The target is a plasmid stabilization protein from the Parcubacteria group, possibly a single domain of it: MAKYIVLTTSLFDREAGKLAKFHRNITDVLSSVIFVLENDPFNNSRHYDIRKLESVKHGEGQFRIRLGQWRIRYDVEDDKVILYSFRDRKEGY

The starting binder is a nanobody (VHH), numbered sequentially along its chain: EVQLVESGGGTVQPGGSLRLSCEVSGTSFEIISMGWDRQAPGKQRELVATINGDGETNYADSVKGRFAISRDKDKNTVYLEMNNLKPEDTAVYYCDVRYLDRSRGRFARSWGQGTQVTVSS

Predicted structure:
Amino acid sequence: MAKYIVLTTSLFDREAGKLAKFHRNITDVLSSVIFVLENDPFNNSRHYDIRKLESVKHGEGQFRIRLGQWRIRYDVEDDKVILYSFRDRKEGY
Amino acid sequence: EVQLVESGGGTVQPGGSLRLSCEVSGTSFEIISMGWDRQAPGKQRELVATINGDGETNYADSVKGRFAISRDKDKNTVYLEMNNLKPEDTAVYYCDVRYLDRSRGRFARSWGQGTQVTVSS
Repeated sequence: MAKYIVLTTSLFDREAGKLAKFHRNITDVLSSVIFVLENDPFNNSRHYDIRKLESVKHGEGQFRIRLGQWRIRYDVEDDKVILYSFRDRKEGY
Repeated sequence: EVQLVESGGGTVQPGGSLRLSCEVSGTSFEIISMGWDRQAPGKQRELVATINGDGETNYADSVKGRFAISRDKDKNTVYLEMNNLKPEDTAVYYCDVRYLDRSRGRFARSWGQGTQVTVSS
């Protein structure tokens, strides 16, 4: 079976860059997320923290993967996974 | 930005082997993943293989078991060992690198200029 092709938007690219100024682990997070989404963007394995956001339209990032404090929104179109946003969910001080 | 230097392409007979390499250089960058795409005449570019920072690998189904991707983290170099080559492997192969561009403050992706692989009797 063909693997999925992961693509990014300009917004995603800039958001990742901004986070990297303050967080040294951003490349590790992206490395892991891209690997996961190339193989299992629908979470058929049920190994990942992935949710479909019912209030979000396709094309606007219906899926969210969570890795620790990090959230990435994406859609799946045919054999492509399109990453829309990369956010930090800061909680605490 | 980064510079990509590809090598290792050529012409071989069916069943032959080739080893592609791609060295990434530049300033203020950090590799996220490396890999290879290919484009055969009249076809769309397709993913061949990727390797991430943890050494995890992905392969297209058509090359699984015949191709092996690896990297040398000290040299920022990715390799593709291609064994048991078939005529359908004939394509231009592109080094494909995802990185964090710290000088521009953004995630980025670059492709090499491509190297021809031809498998014919």

The site lies mainly on the target's helices, from F12 to K21 and from I26 to N39, together with the strand residues V6, L7 and T8 and the N-terminal M1 and A2. All structures and binding outcomes here are computational estimates, and none has been measured.

Each variant is compared with the parent sequence, the best design up to that point. Swapped residues belong to the binder, and the residues they touch belong to the target.

## Variant 1: E30D

E30, in CDR1, lies against T27 and hydrogen-bonds to it. What happens if this acid is shortened to aspartate?

Prediction: The variant scores above the starting design and becomes the parent sequence. D30 only grazes T27, while binder L100 gains contact with A16 and binder G53 loses a backbone hydrogen bond to S31. These contacts do not clearly explain the gain.

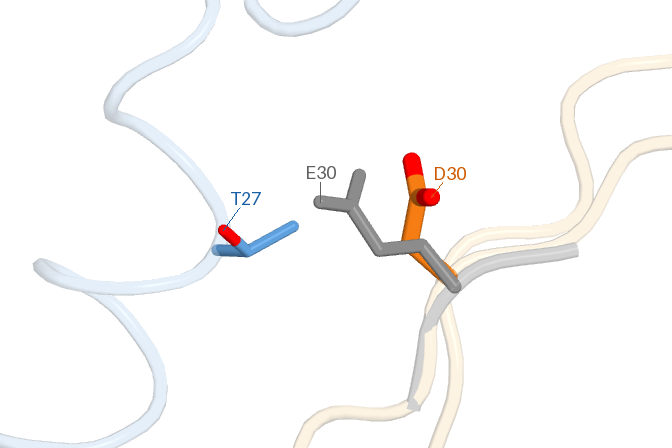
E30D beside target T27, with the old side chain gray, the new one orange and target residues blue. These views use one predicted model apiece and draw its polar contacts as dashes; the discussion ignores those that don't recur across predictions.

## Variant 2: N52W

N52, in CDR2, touches S31 and hydrogen-bonds to its backbone. How does a large aromatic ring fare here?

Prediction: Binding is predicted to weaken. W52 touches S31, I34 and F35 but gives up the hydrogen bond. Binder N58 also loses its bonds to E38 and N39, and binder R98 its bond to V6, suggesting that the ring's bulk disturbs polar contacts elsewhere.

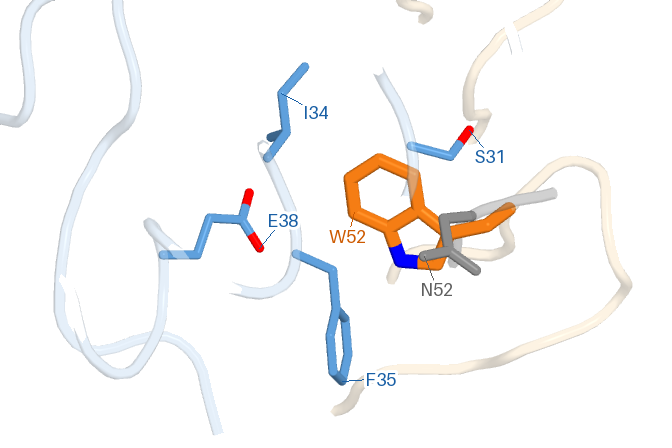
N52W with target S31, I34, F35 and E38.

## Variant 3: N58D, R106Y

N58, in CDR2, touches A2 and F35 and hydrogen-bonds to E38, N39 and the M1 backbone. R106, in CDR3, rests against D13. What do aspartate and tyrosine do in their places?

Prediction: The modelled interaction gets much weaker. Y106 still touches D13, but D58 loses F35 and the bond to E38, whose negative charge now sits near its own. Repulsion is a plausible cause, though neither swap is tested alone.

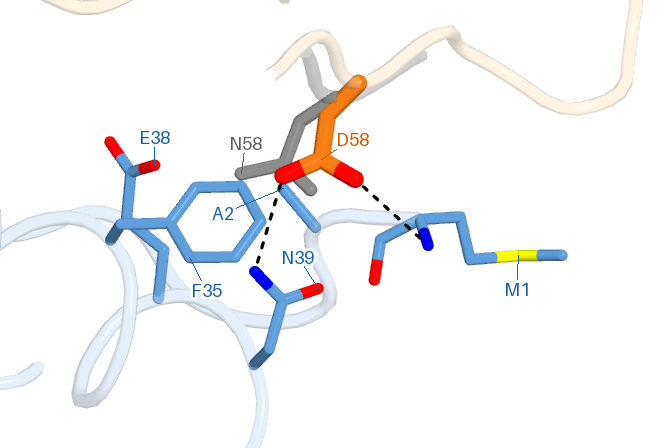
N58D with target M1, A2, F35, E38 and N39.

## Variant 4: E56W, Y59F, F107W

In CDR2, E56 lies against F35 and Y59 brushes M1 and A2. In CDR3, F107 contacts T8, D13, L30 and I34, and its backbone bonds to that of D13. What follows from two tryptophans and the loss of a hydroxyl?

Prediction: This is a far poorer predicted binder, and the model cannot place it reliably. Tryptophan may be too large at 107, but the swaps cannot be separated.

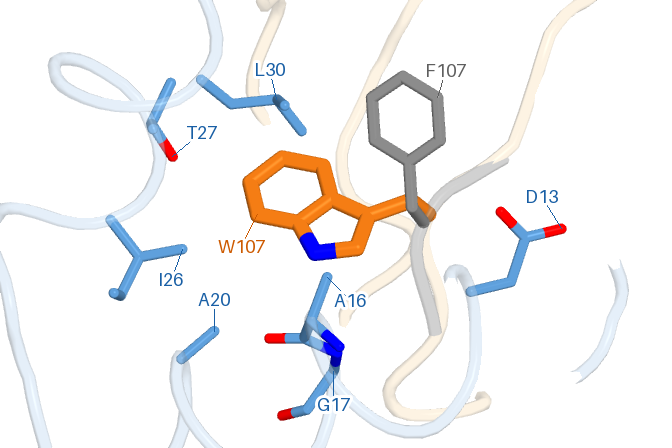
F107W among target residues including D13, A16 and L30.

## Variant 5: L100W, R102L, F107V

In CDR3, L100 touches A16, A20, T27 and L30, R102 hydrogen-bonds to the A20 backbone, and F107 reaches T8, D13, L30 and I34. What if all three take different hydrophobic side chains?

Prediction: The variant scores far below the parent sequence, with no dependable bound arrangement. Enlarging 100 while shrinking 107 may spoil the loop's fit, which would mean hydrophobicity alone is not enough.

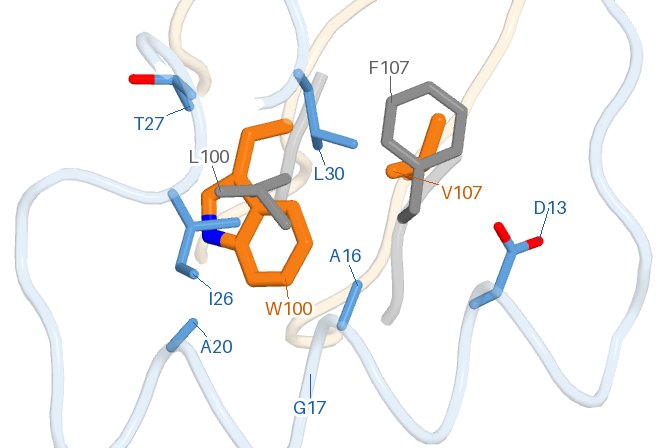
L100W and F107V with target D13, A16, A20, T27 and L30.

## Variant 6: G105V, F107H

G105, in CDR3, skims D13, R14, G17 and K18, while F107 lies against T8, D13, L30 and I34. How do a branched side chain and a more polar ring change things?

Prediction: The predicted effect is strongly negative, and the binder shifts. H107 has no consistent contact, V105 takes over the backbone bond to D13, and binder R104 forms a salt bridge with D13. Losing the hydrophobic anchor at 107 may be responsible, though valine could also reshape the loop.

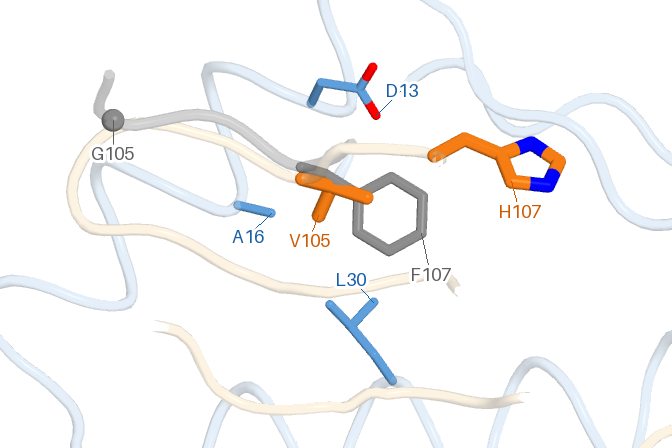
F107H and G105V near target D13, A16 and L30, with the old binder overlaid on the variant's pose.

## Variant 7: E56R, R102E

E56 rests on F35, and R102 hydrogen-bonds to the A20 backbone. What comes of reversing both charges?

Prediction: The pair is predicted to weaken binding. R56 still touches F35, but E102 has no lasting contact. Glutamate cannot donate a hydrogen bond to a backbone carbonyl, which makes it the likelier, though unproven, cause.

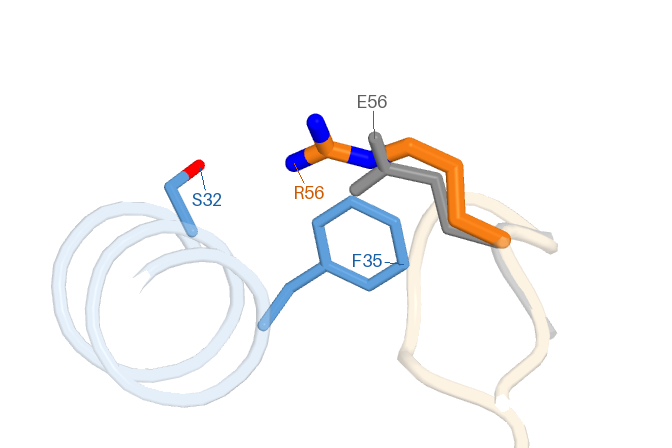
E56R with target S32 and F35.

## Variant 8: F107E

The ring of F107 sits among T8, D13, L30 and I34. What does an acid do in this spot?

Prediction: The modelled interaction gets far weaker, and no reliable complex emerges. This lone swap shows that 107 matters. A carboxylate is probably costly to bury against L30 and I34, and D13 may repel it.

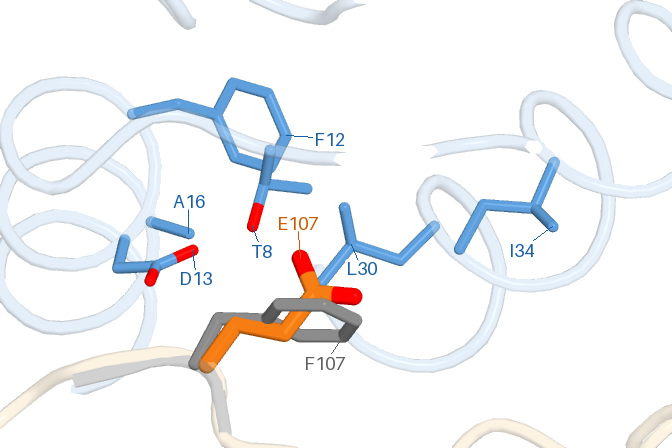
F107E overlaid on the parent's pose, with target T8, F12, D13, A16, L30 and I34.

## Variant 9: L100R

L100 nestles against A16, A20, T27 and L30. How does arginine compare?

Prediction: It scores far below leucine, and the binder's position becomes uncertain. This largely nonpolar patch probably offers nothing to compensate a buried positive charge.

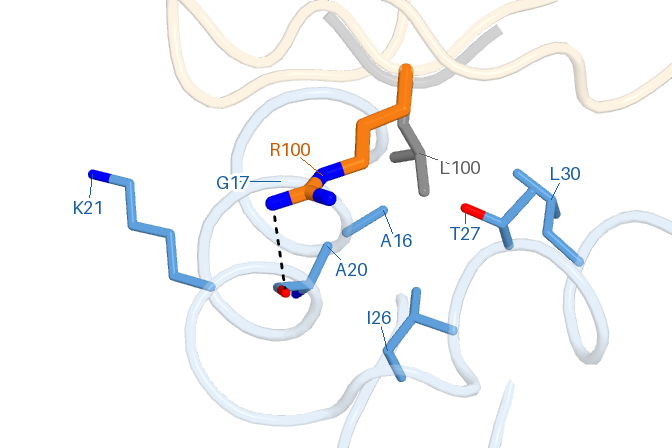
L100R with target A16, A20, K21, T27 and L30.

## Variant 10: I32V, E56R

I32, in CDR1, touches T27 and L30, and its backbone hydrogen-bonds to S31. E56 lies on F35. What happens when a smaller residue at 32 accompanies arginine at 56?

Prediction: The result is a better predicted binder, and both swaps are carried forward. V32 keeps the old contacts and also lies against S31, R56 stays on F35, and binder G53 regains its bond to S31. Valine may let the loops settle closer, but neither swap can claim the credit alone.

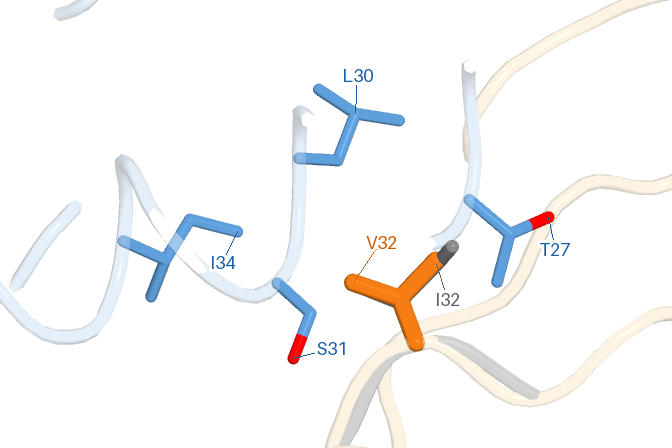
I32V with target T27, L30, S31 and I34.

## Variant 11: R56I

R56 now lies against F35. What difference does a purely hydrophobic side chain make?

Prediction: The variant scores about level with the parent sequence, which stays. I56 also touches F35, so the positive charge seems dispensable.

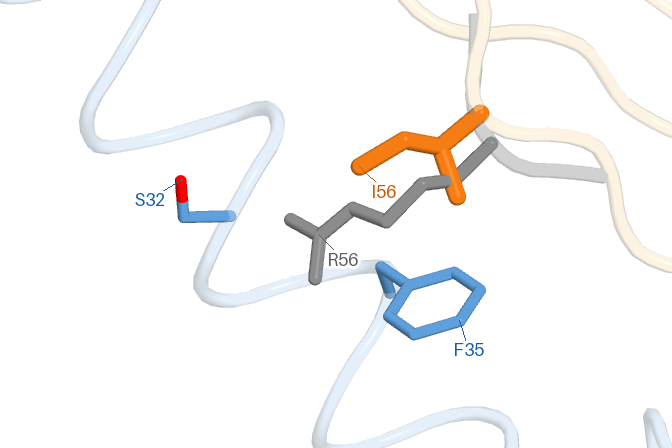
R56I with target S32 and F35.

## Variant 12: R56N

The same R56, resting on F35, becomes asparagine. How does a short polar residue compare?

Prediction: Predicted binding is essentially unchanged, and arginine is kept. N56 touches F35 as well, suggesting that this contact depends little on side-chain chemistry.

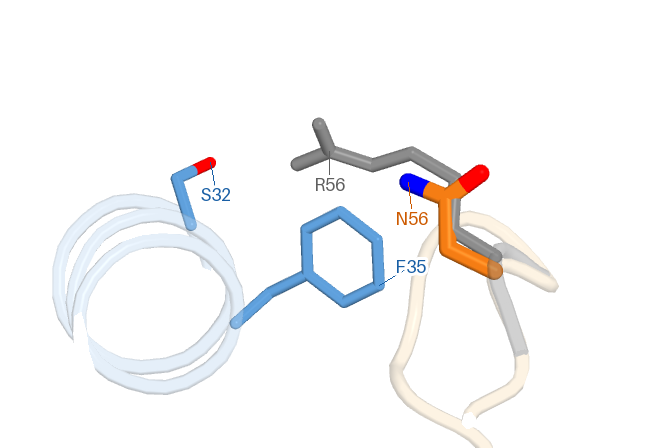
R56N with target S32 and F35.

## Variant 13: L100Y

L100 contacts A16, A20, I26, T27 and L30. What does tyrosine make of this patch?

Prediction: The predicted effect is neutral, so leucine remains. Y100 touches G17 and A20 and hydrogen-bonds to the G17 backbone, which may offset the nonpolar contacts it gives up. Unlike arginine, it brings no charge.

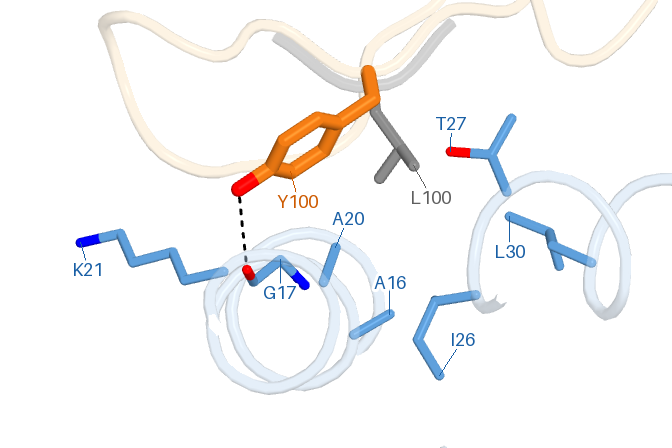
L100Y with target A16, G17, A20, I26, T27 and L30.

## Variant 14: Y59R

Y59 makes a backbone-to-backbone hydrogen bond with A2. What changes with arginine?

Prediction: The modelled interaction stays about as strong, and the swap is not kept. R59 makes the same bond, as expected for a contact that does not use the side chain.

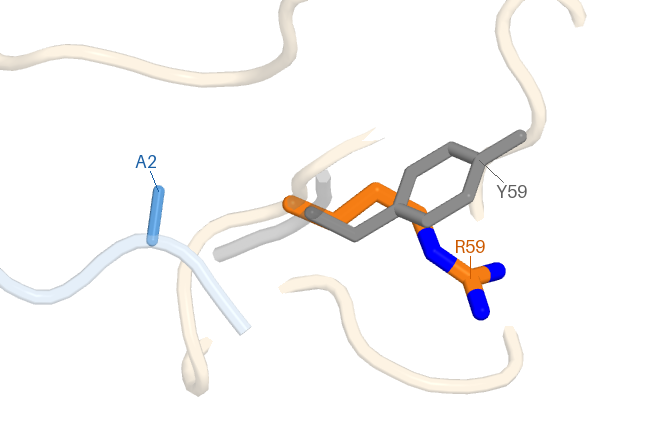
Y59R beside target A2.

## Variant 15: F107I

F107 touches T8, F12, D13, L30 and I34 and bonds to the D13 backbone. What if isoleucine replaces the ring?

Prediction: The two score about the same, and the parent sequence stands. I107 keeps the backbone bond and lies against D13, A16 and L30. A sizeable aliphatic side chain apparently serves as well as an aromatic one.

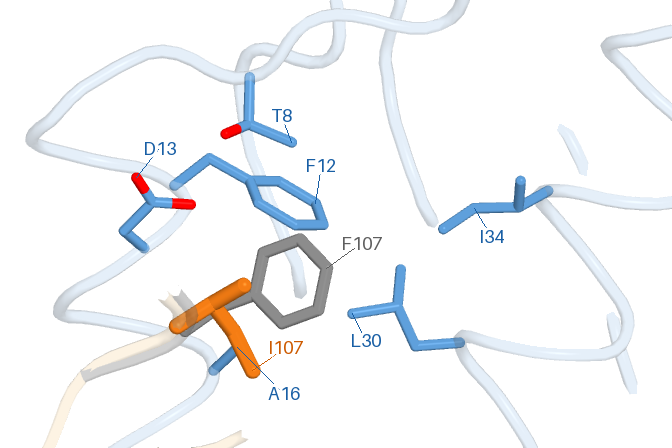
F107I with target T8, F12, D13, A16, L30 and I34.

## Variant 16: R102F, G105D, F107L

R102 bonds to the A20 backbone, G105 lightly brushes the helix from D13 to K21, and F107 contacts T8, F12, D13, L30 and I34. What do phenylalanine, aspartate and leucine do together?

Prediction: They are predicted to strengthen binding, and all three enter the parent sequence. D105 forms a salt bridge with K21, while L107 touches F12, D13 and L30 and keeps the backbone bond. F102 only grazes A20, so the old hydrogen bond there is not essential. The salt bridge is a plausible source of the gain, but no variant isolates it.

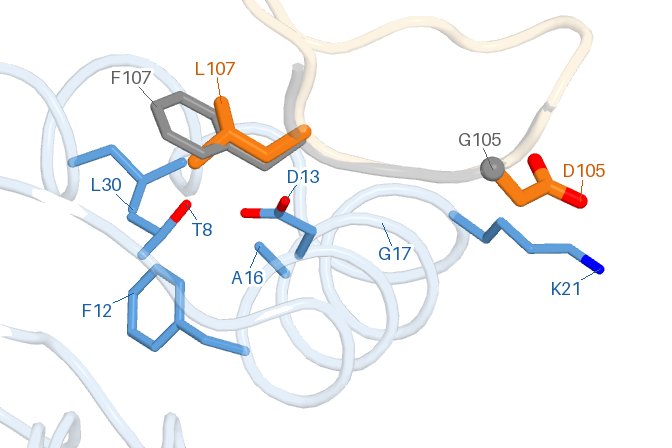
F107L and G105D with target F12, D13, K21 and L30.

## Variant 17: V32A, R98M, R109W

V32 touches L30 and S31. In CDR3, R98 lies against I34 and hydrogen-bonds to the V6 backbone, while R109 skims V6 and L7. How does the binder respond to a smaller residue at 32 and hydrophobic replacements for both arginines?

Prediction: It becomes a much poorer predicted binder. A32 retains only its backbone bond to S31, and M98 touches I34 but loses the bond to V6. W109 rests on V6, apparently without making up for these losses, whose separate costs are unknown.

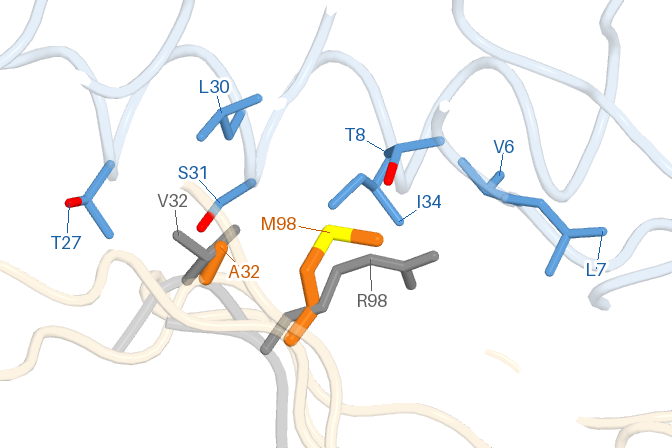
V32A and R98M with target V6, L30, S31 and I34.

## Variant 18: G53E, R98E, L100V

G53, in CDR2, bonds through its backbone to S31. R98 engages V6 and I34, and L100 touches A16, A20, I26, T27 and L30. What follows from two glutamates and a shorter side chain at 100?

Prediction: The variant scores far below the parent sequence and binds differently in the model. E53 touches L11 and forms a salt bridge with R73, V100 meets target L53 and R73, and E98 finds no stable partner. Changing several contact points at once probably undermines the original arrangement.

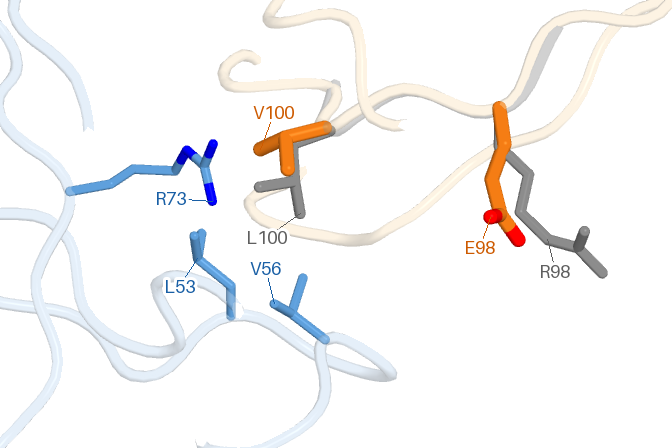
L100V and R98E near target L53, V56 and R73, with the old binder overlaid on the variant's pose.

## Variant 19: T50N, G53D, N58D

In CDR2, T50 hydrogen-bonds to E38, G53 to S31, and N58 to E38 and N39. What happens with asparagine at 50 and aspartate at the other two?

Prediction: The modelled interaction gets much weaker. N50 makes no consistent contact, D53 sits near the acidic D28, and D58 sits near E38. D58 gains a salt bridge with K3, but repulsion and the lost bonds to E38 probably outweigh it.

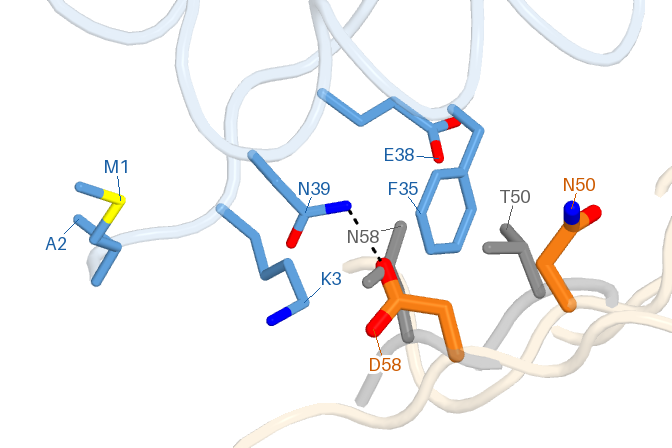
N58D and T50N with target K3, F35, E38 and N39.

## What the target wants

The best design overall is variant 16, which carries E30D, I32V, E56R, R102F, G105D and F107L. It scores far above the starting design and has a confidently predicted interface.

Its sequence is: EVQLVESGGGTVQPGGSLRLSCEVSGTSFDIVSMGWDRQAPGKQRELVATINGDGRTNYADSVKGRFAISRDKDKNTVYLEMNNLKPEDTAVYYCDVRYLDFSRDRLARSWGQGTQVTVSS

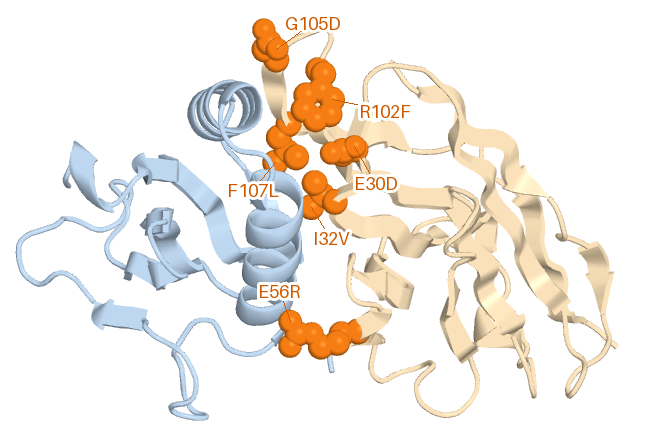
The final complex, with the target pale blue, the binder pale orange and side chains that differ from the start as orange spheres.

The predictions favor sizeable, uncharged side chains at binder positions 100 and 107, facing the target's patch around F12, A16, A20 and L30. Leucine or tyrosine suits 100, and phenylalanine, isoleucine or leucine suits 107, whose backbone bonds to target D13. Arginine at 100 or glutamate at 107 is enough to make predicted binding far weaker.

Around this core, the best model pairs binder D105 with target K21, binder D30 with T27 and binder V32 with L30 and S31. Binder R98 bonds to the V6 backbone, and neutral hydrogen-bonding residues, T50 and N58, meet target E38. Support for most of these comes from combined swaps and is less certain. Binder positions 56 and 59 appear permissive.

The predictions argue against tryptophan at binder position 52 and, more tentatively, against acids at 53, 58, 98 and 102, especially where they approach the target's own D28 or E38.